Side-chain recognition between a nanobody and a Leptotrichia TIGR02646 family protein

The target was a putative TIGR02646 family protein from Leptotrichia, or possibly one domain of it: MITEIFLTSCSDENTCGHWKQSDWDNKLFINPVEENPEEYFSYSIRTGKIIPKEEIGLKYEKAIKTIEILNLNENKLCEYRKKYINQIINSIRNFKNDDEKIEIINYFDELPTLKKFLIGNIKIL

The starting binder was a nanobody (VHH) of 120 residues: QVQLQESGGGLVQAGGSLRLSCAASGSFSDIIYWDWDRQAPGKQRELVATINDGGNTYYADSVKGRFTISRDNAKNTVYLQMNSLKPEDTAVYYCNAIVELDDGKLRSYWGQGTQVTVSS

Co-folded model of the target and the binder:
């Protein structure tokens, strides 16, 4: 779950590989064993950025800290998410039935929280 | 709040051309898609063409090669150039804008529609 929100590559020290266990222990980091990322994150289709789902409060603060610690809006990550979103949307544009669109979205096998965000907006998409 | 206004519809002979326009006004941050849909009497509304913020387009098979969607971001306007019109193209044409707000929420806005009638 959490690895699918975050890129699996940690070779860049500005991504998840640089952020150690001690940052996790600061209690503003989202713990994937205890918490559901769907409660914390949303997305920008225009930019591919991951953004806080809430506007204020503890969930907002945890989301912001997690994005900062793991550098989740690094340019390559945003570009990857934007391309992925565009592929999904292009695959569903010529269907009228929401259930068919949802089936097509579920055929894509990466980034499940992003896919749930798109499904949550299916009536607009 | 966003308002969309279509223009350019009318009566045209088969084989003729029309250019539809749709202008957005009001308070908005970004339009991530423009769509043109159409609805003929007794039929379901169908997607005709779409263009995203990067300029990538999609067309329904029934209009490919005859219709061209384009956008002018400076005027917040989308166009549909319709060539080689057929009586089957007779419909009310609607523009739709999908807008991303500052908080990332998506909104859809529709115009009132413009009648296109193609006579034989």
């Amino acid at each position: 779950m959490i690895t699918e929100i975050f890129l699996t590559s940690c070779s860049d020290e500005n991504t998840c590989g640089h952020w150690k266990q001690s940052d996790w222990d600061n209690k503003l980091f989202i713990n994937p064993v205890e918490e559901n990322p769907e409660e914390y994150f949303s997305y920008s289709i225009r930019t591919g950025k991951i953004i806080p789902k809430e506007e204020i409060g503890l969930k907002y603060e945890k989301a912001i800290k997690t994005i900062e610690i793991l550098n989740l809006n690094e340019n390559k990550l945003c570009e990857y998410r934007k391309k992925y979103i565009n592929q999904i949307i292009n695959s569903i544009r010529n269907f009228k039935n929401d259930d068919e669109k949802i089936e097509i979205i579920n055929y894509f096998d990466e980034l499940p929280t992003l896919k749930k965000f798109l499904i949550g907006n299916i009536k607009i998409l | 709040q966003v308002q969309l206004q279509e223009s350019g519809g009318g009566l045209v002979q088969a084989g003729g051309s029309l250019r539809l326009s749709c202008a957005a006004s009001g308070s908005f941050s970004d339009i991530i898609y423009w769509d043109w849909d159409r609805q003929a009497p007794g039929k379901q509304r169908e997607l005709v063409a779409t263009i995203n913020d990067g300029g990538n387009t999609y067309y329904a098979d029934s209009v490919k090669g005859r219709f061209t969607i384009s956008r002018d971001n400076a005027k917040n306007t989308v166009y549909l150039q319709m060539n080689s019109l057929k009586p089957e193209d007779t419909a009310v044409y609607y523009c739709n804008a999908i807008v991303e707000l500052d908080d990332g929420k998506l909104r859809s806005y529709w115009g009132q529609g413009t009648q296109v009638t193609v006579s034989s």

The site combined a strand and loop around target S44, I45 and R46 with a largely helical surface bearing I89, R93 and I124. Binder E100 hydrogen-bonded to the first region, while binder D35 formed a salt bridge with target R93. Numbering is sequential along each chain and follows no antibody scheme. All structures and binding effects described here were computed, not measured. Each candidate was made from the best design so far, called the template.

1. The modeled complex suggested that D30->W/I98->V/L106->S greatly loosened binding. In CDR1, W30 still lay against target R46, but the shorter CDR3 side chains largely withdrew from target I45, N121 and I124. Binder E100 also lost its hydrogen bonds to the target backbone. Reduced nonpolar packing was a plausible cause, although no single mutation could be blamed.

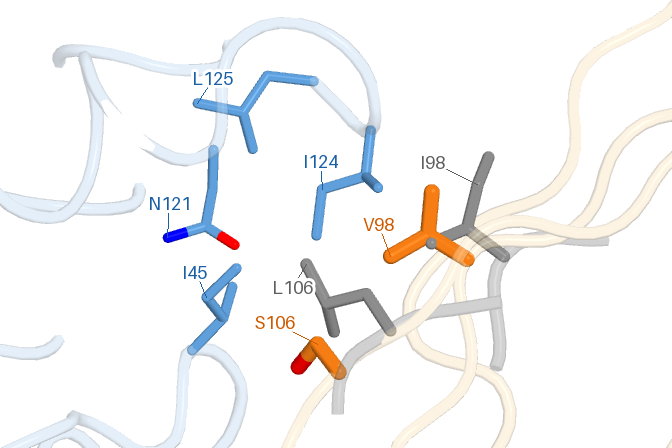
L106->S and I98->V beside target I45, N121, I124 and L125, with old side chains gray, new ones orange and target residues blue. Each close-up shows one of several predicted models, with close polar atoms joined by dashes; the description keeps to bonds found in a majority of the models.

2. With I98->L alone, affinity was predicted to fall sharply. The isoleucine had rested against target I124, and leucine has the same volume with a different branch point. The candidate could not be placed reliably on the target, so no contacts were available to explain the loss.

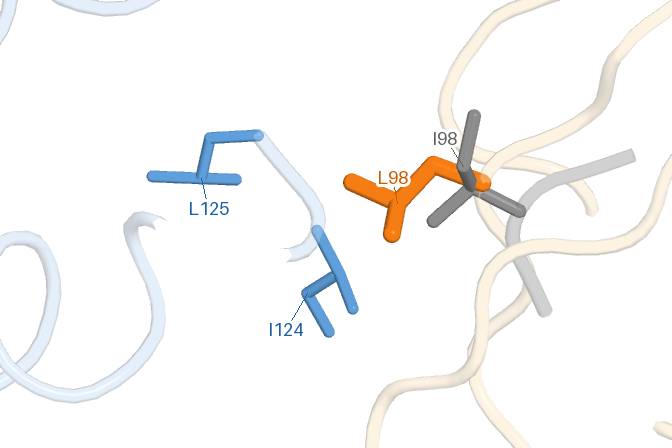
I98->L with target I124 and L125.

3. In the Y33->P/D53->Q/E100->W candidate, the computed interaction was greatly weakened. The mutations removed a ring that had lain on target I89, a carboxylate near target R46 and K82, and the glutamate bonded to target S44 and the backbone of I45 and R46. Tryptophan cannot accept hydrogen bonds as glutamate does, but without a dependable pose its share of the loss remained unknown.

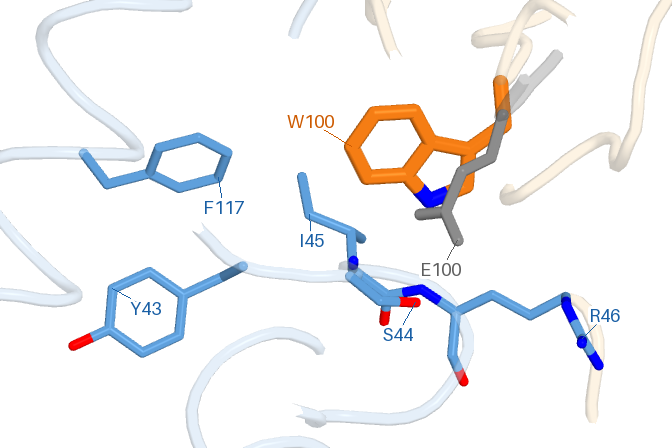
E100->W with target Y43, S44, I45, R46 and F117.

4. Candidate D35->L/I98->P/S108->T showed a large loss in predicted affinity. Leucine could not preserve the salt bridge to target R93, and both CDR3 mutations altered residues next to target I124. Lost charge pairing or a backbone distorted by proline might have been responsible, but no convincing binding geometry emerged.

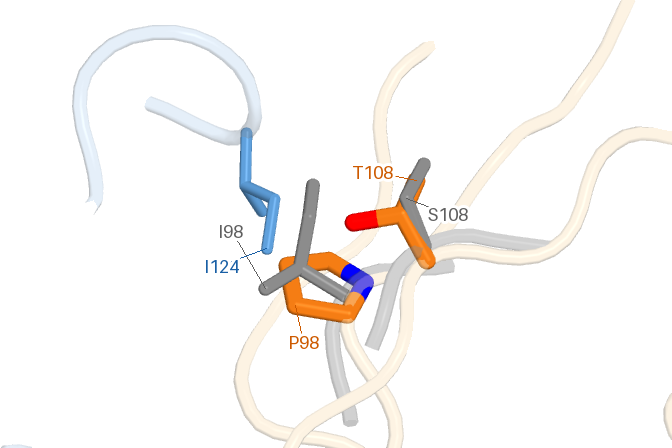
S108->T and I98->P near target I124, with the candidate laid onto the earlier design's pose.

5. For D30->N/G104->S/L106->I, modeled binding held about steady. N30 added a hydrogen bond to target R46, S104 remained at the fringe of target Y43 and I51, and I106 kept the leucine's partners while reaching target L125. Binder Y33 gained a hydrogen bond to target N90, but binder I98 lost its packing against I124. The changes may have offset one another, and the starting design remained the template.

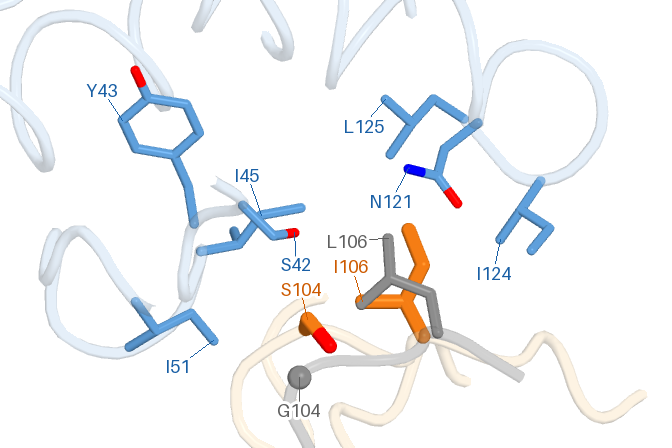
L106->I and G104->S with target S42, Y43, I45, I51, N121, I124 and L125.

6. The model indicated that N56->E tightened binding. This CDR2 asparagine had made no lasting contact, whereas the glutamate hydrogen-bonded to N90 on a target helix. Its extra methylene probably brought an acceptor within reach of the target amide. E56 was carried forward in the new template.

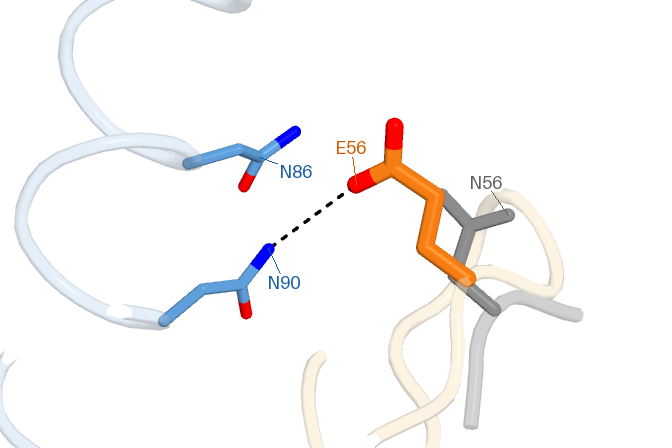
N56->E with target N86 and N90.

7. When the binder carried N52->V, its expected affinity dropped steeply. The CDR2 asparagine had only grazed target N86, and valine grazed N86 and N90. Binder Y33 gave up a hydrogen bond to N86 and engaged target R93 instead. A branched, nonpolar group may have suited this polar neighborhood poorly, though the contacts did not explain the size of the loss.

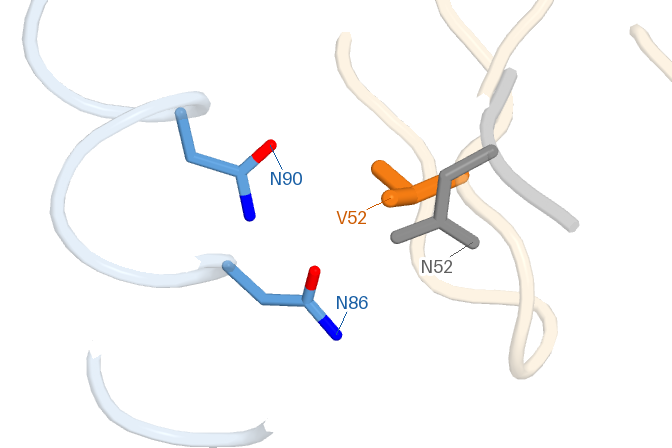
N52->V with target N86 and N90.

8. In the D30->A candidate, the predicted interaction was essentially preserved. In this template D30 had both touched target R46 and formed a salt bridge with it, and alanine kept only the packing. Elsewhere, the backbone of binder R45 gained a hydrogen bond to target K96. The charge at position 30 appeared dispensable, but the mutation was not adopted.

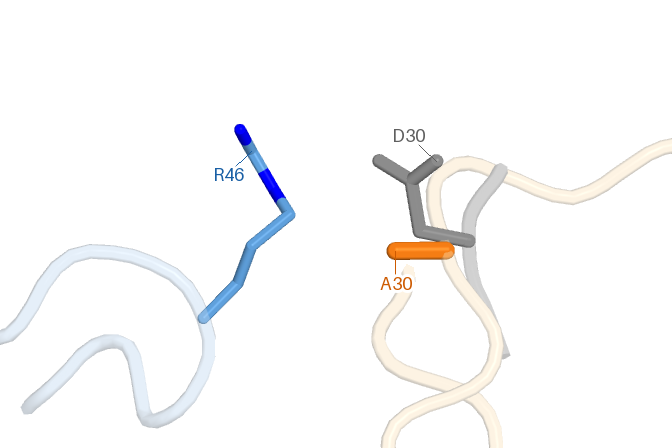
D30->A with target R46.

9. Candidate Y33->L showed little change in computed affinity. The tyrosine had hydrogen-bonded to target N86 and leaned on I89, while leucine only brushed I89 and R93. Binder L47 also lost contact with target N94. The bond to N86 therefore seemed inessential, and its loss alone was unlikely to explain candidate 7. The template kept Y33.

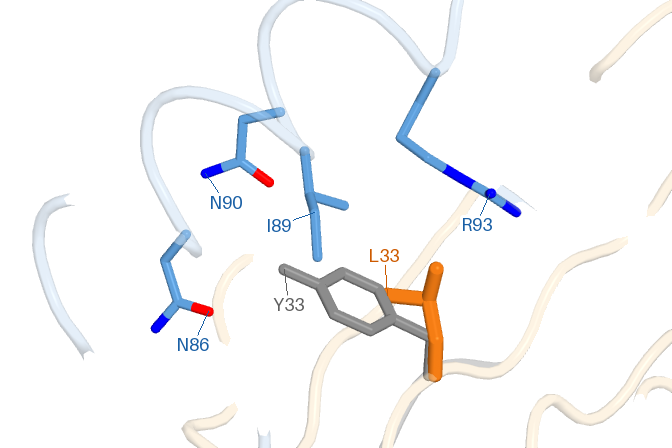
Y33->L with target N86, I89, N90 and R93.

10. With D35->E, predicted binding deteriorated severely. The aspartate had paired with target R93, and although glutamate kept the charge, the candidate had no reliable bound arrangement. This suggested that length mattered here, perhaps because an extra methylene left the carboxylate crowded or misaligned.

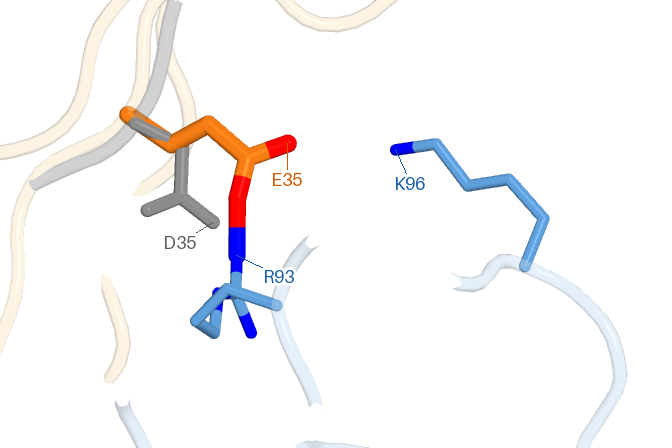
D35->E with target R93 and K96.

11. The modeled complex suggested that I32->V/G54->D/Y58->N tightened binding. V32 retained the packing against target I45 and R46. D54 formed a salt bridge with target K82, where glycine had made no stable contact. N58 surrendered the tyrosine's hydrogen bond and packing with target N94 and only skimmed N90. The new charge pair offered a plausible explanation, but no candidate isolated it. All three mutations entered the template.

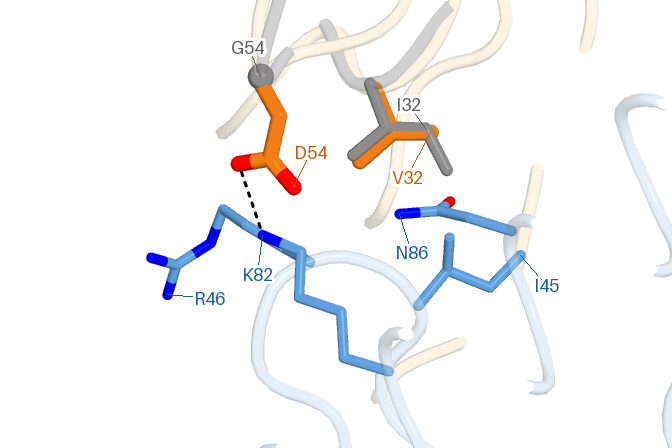
I32->V and G54->D with target I45, R46, K82 and N86.

12. When this template received I98->L, its affinity was predicted to rise. Leucine kept the contact with target I124 and extended it to L125. Binder D35 and T50 settled against target R93, and binder E100 against R46, although binder L106 left I124. The same mutation had fared badly in candidate 2, so the intervening changes at positions 32, 54, 56 and 58 presumably allowed a fit that accommodated leucine. L98 was carried forward.

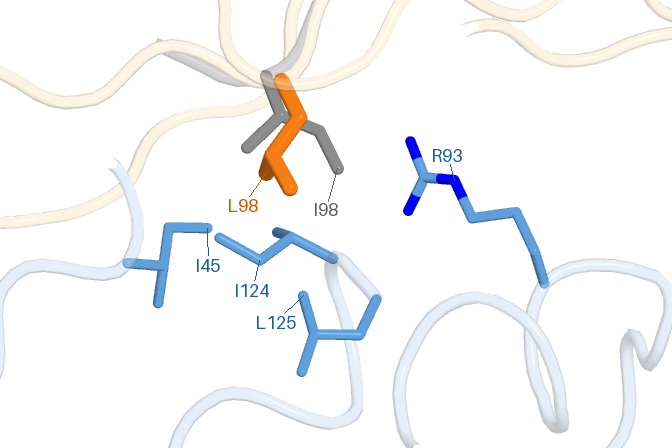
I98->L with target I45, R93, I124 and L125.

13. In the L98->G candidate, the modeled interaction was much weaker. Packing against target I124 and L125 vanished with the side chain. Binder V32 lost target R46, and binder Y33 left N86 and I89 for the backbone of I124. New CDR2 contacts with target N90 did not compensate. The leucine probably both covered a hydrophobic patch and kept neighboring contacts in register.

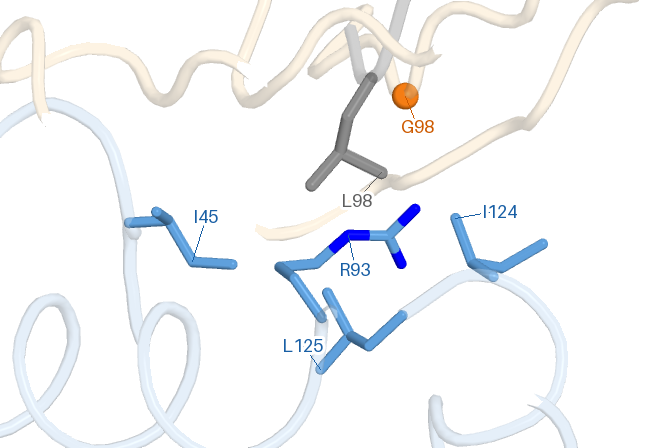
L98->G with target I45, R93, I124 and L125.

14. Candidate D102->Y gave no appreciable change in predicted affinity. The CDR3 aspartate had lacked a steady partner, and tyrosine scarcely reached target E55. Binder D103 moved away from target E55 and took over a salt bridge to R46 from binder E100. The loop seemed mainly to have redistributed its contacts, and the template was retained.

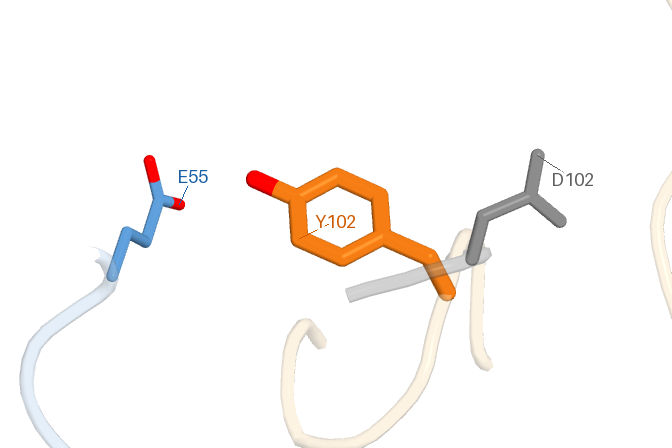
D102->Y with target E55.

15. For D103->W, computed binding stayed about level. Tryptophan removed a negative charge from beside target E55, hydrogen-bonded to that residue, and lay against target P52, E55 and Y60. However, binder E100 lost its packing against target R46, and binder L106 against F117. Gains at the rim may have been canceled nearer the center, and D103 stayed.

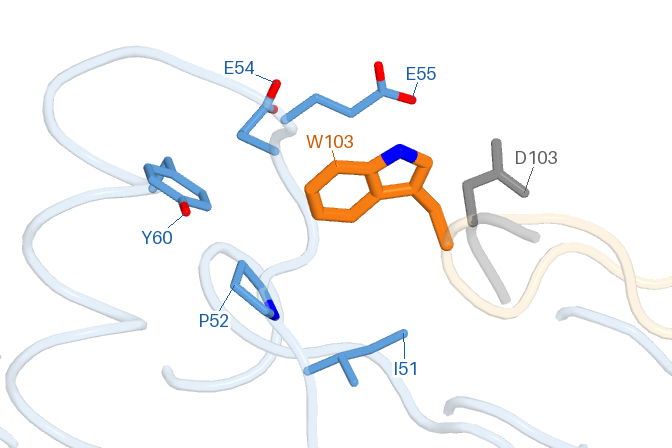
D103->W with target I51, P52, E54, E55 and Y60.

16. The model indicated that Y33->R greatly loosened binding. The tyrosine had hydrogen-bonded to target N86 and N90 and rested on I89 and R93. Arginine instead bonded to the backbone of target I124 and L125, placing its positive charge near R93. Binder N96 lost its hydrogen bond to R93, and binder L98 and L106 lost some packing. Since leucine had been tolerated here in an earlier template, repulsion and rearrangement were likelier causes than loss of the ring.

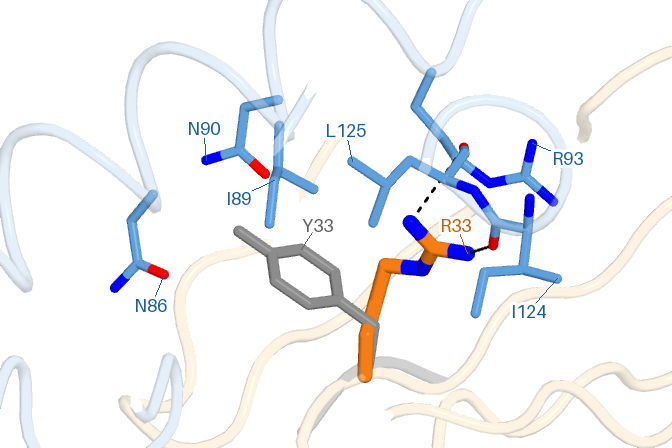
Y33->R with target N86, I89, N90, R93, I124 and L125.

The best design was candidate 12, which carried I32->V/G54->D/N56->E/Y58->N/I98->L and was predicted to bind far better than the start, with a confidently modeled interface: QVQLQESGGGLVQAGGSLRLSCAASGSFSDIVYWDWDRQAPGKQRELVATINDDGETNYADSVKGRFTISRDNAKNTVYLQMNSLKPEDTAVYYCNALVELDDGKLRSYWGQGTQVTVSS

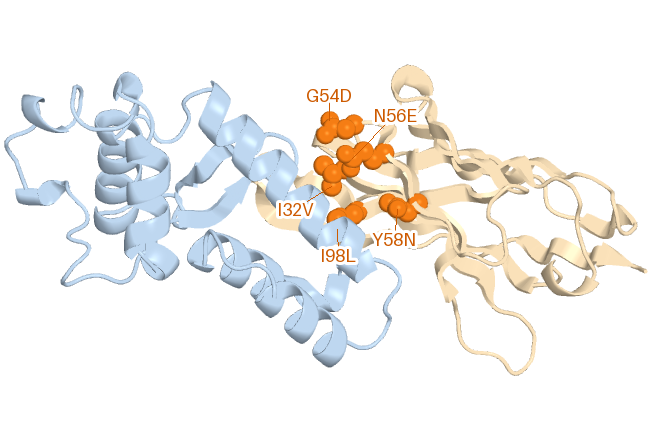
The whole final complex, with the target pale blue, the binder pale orange and side chains that differ from the start as orange spheres.

Overall, the predictions favored a binder that met the target's basic and polar groups with well-placed carboxylates. In the final model, binder D35 paired with target R93, D37 with K96, and D53 with K82, while binder D54 and E56 hydrogen-bonded to target N86 and N90, respectively. Binder E100 held the target segment from S44 to R46. Single mutations supported the short aspartate at 35 and the longer glutamate at 56, whereas the other assignments rested on contacts or combined mutations.

The predictions also favored aliphatic side chains at binder positions 32, 98 and 106, which together covered target I45, F117, I124 and L125. Leucine was preferred at 98 only after CDR1 and CDR2 had changed. Position 33 accepted tyrosine or leucine, position 52 favored asparagine over valine, and positions 30, 102 and 103 tolerated the replacements tried without clear benefit. The changes to avoid were a positive charge beside target R93, a longer acid at 35, and removal of nonpolar bulk from the CDR3 face.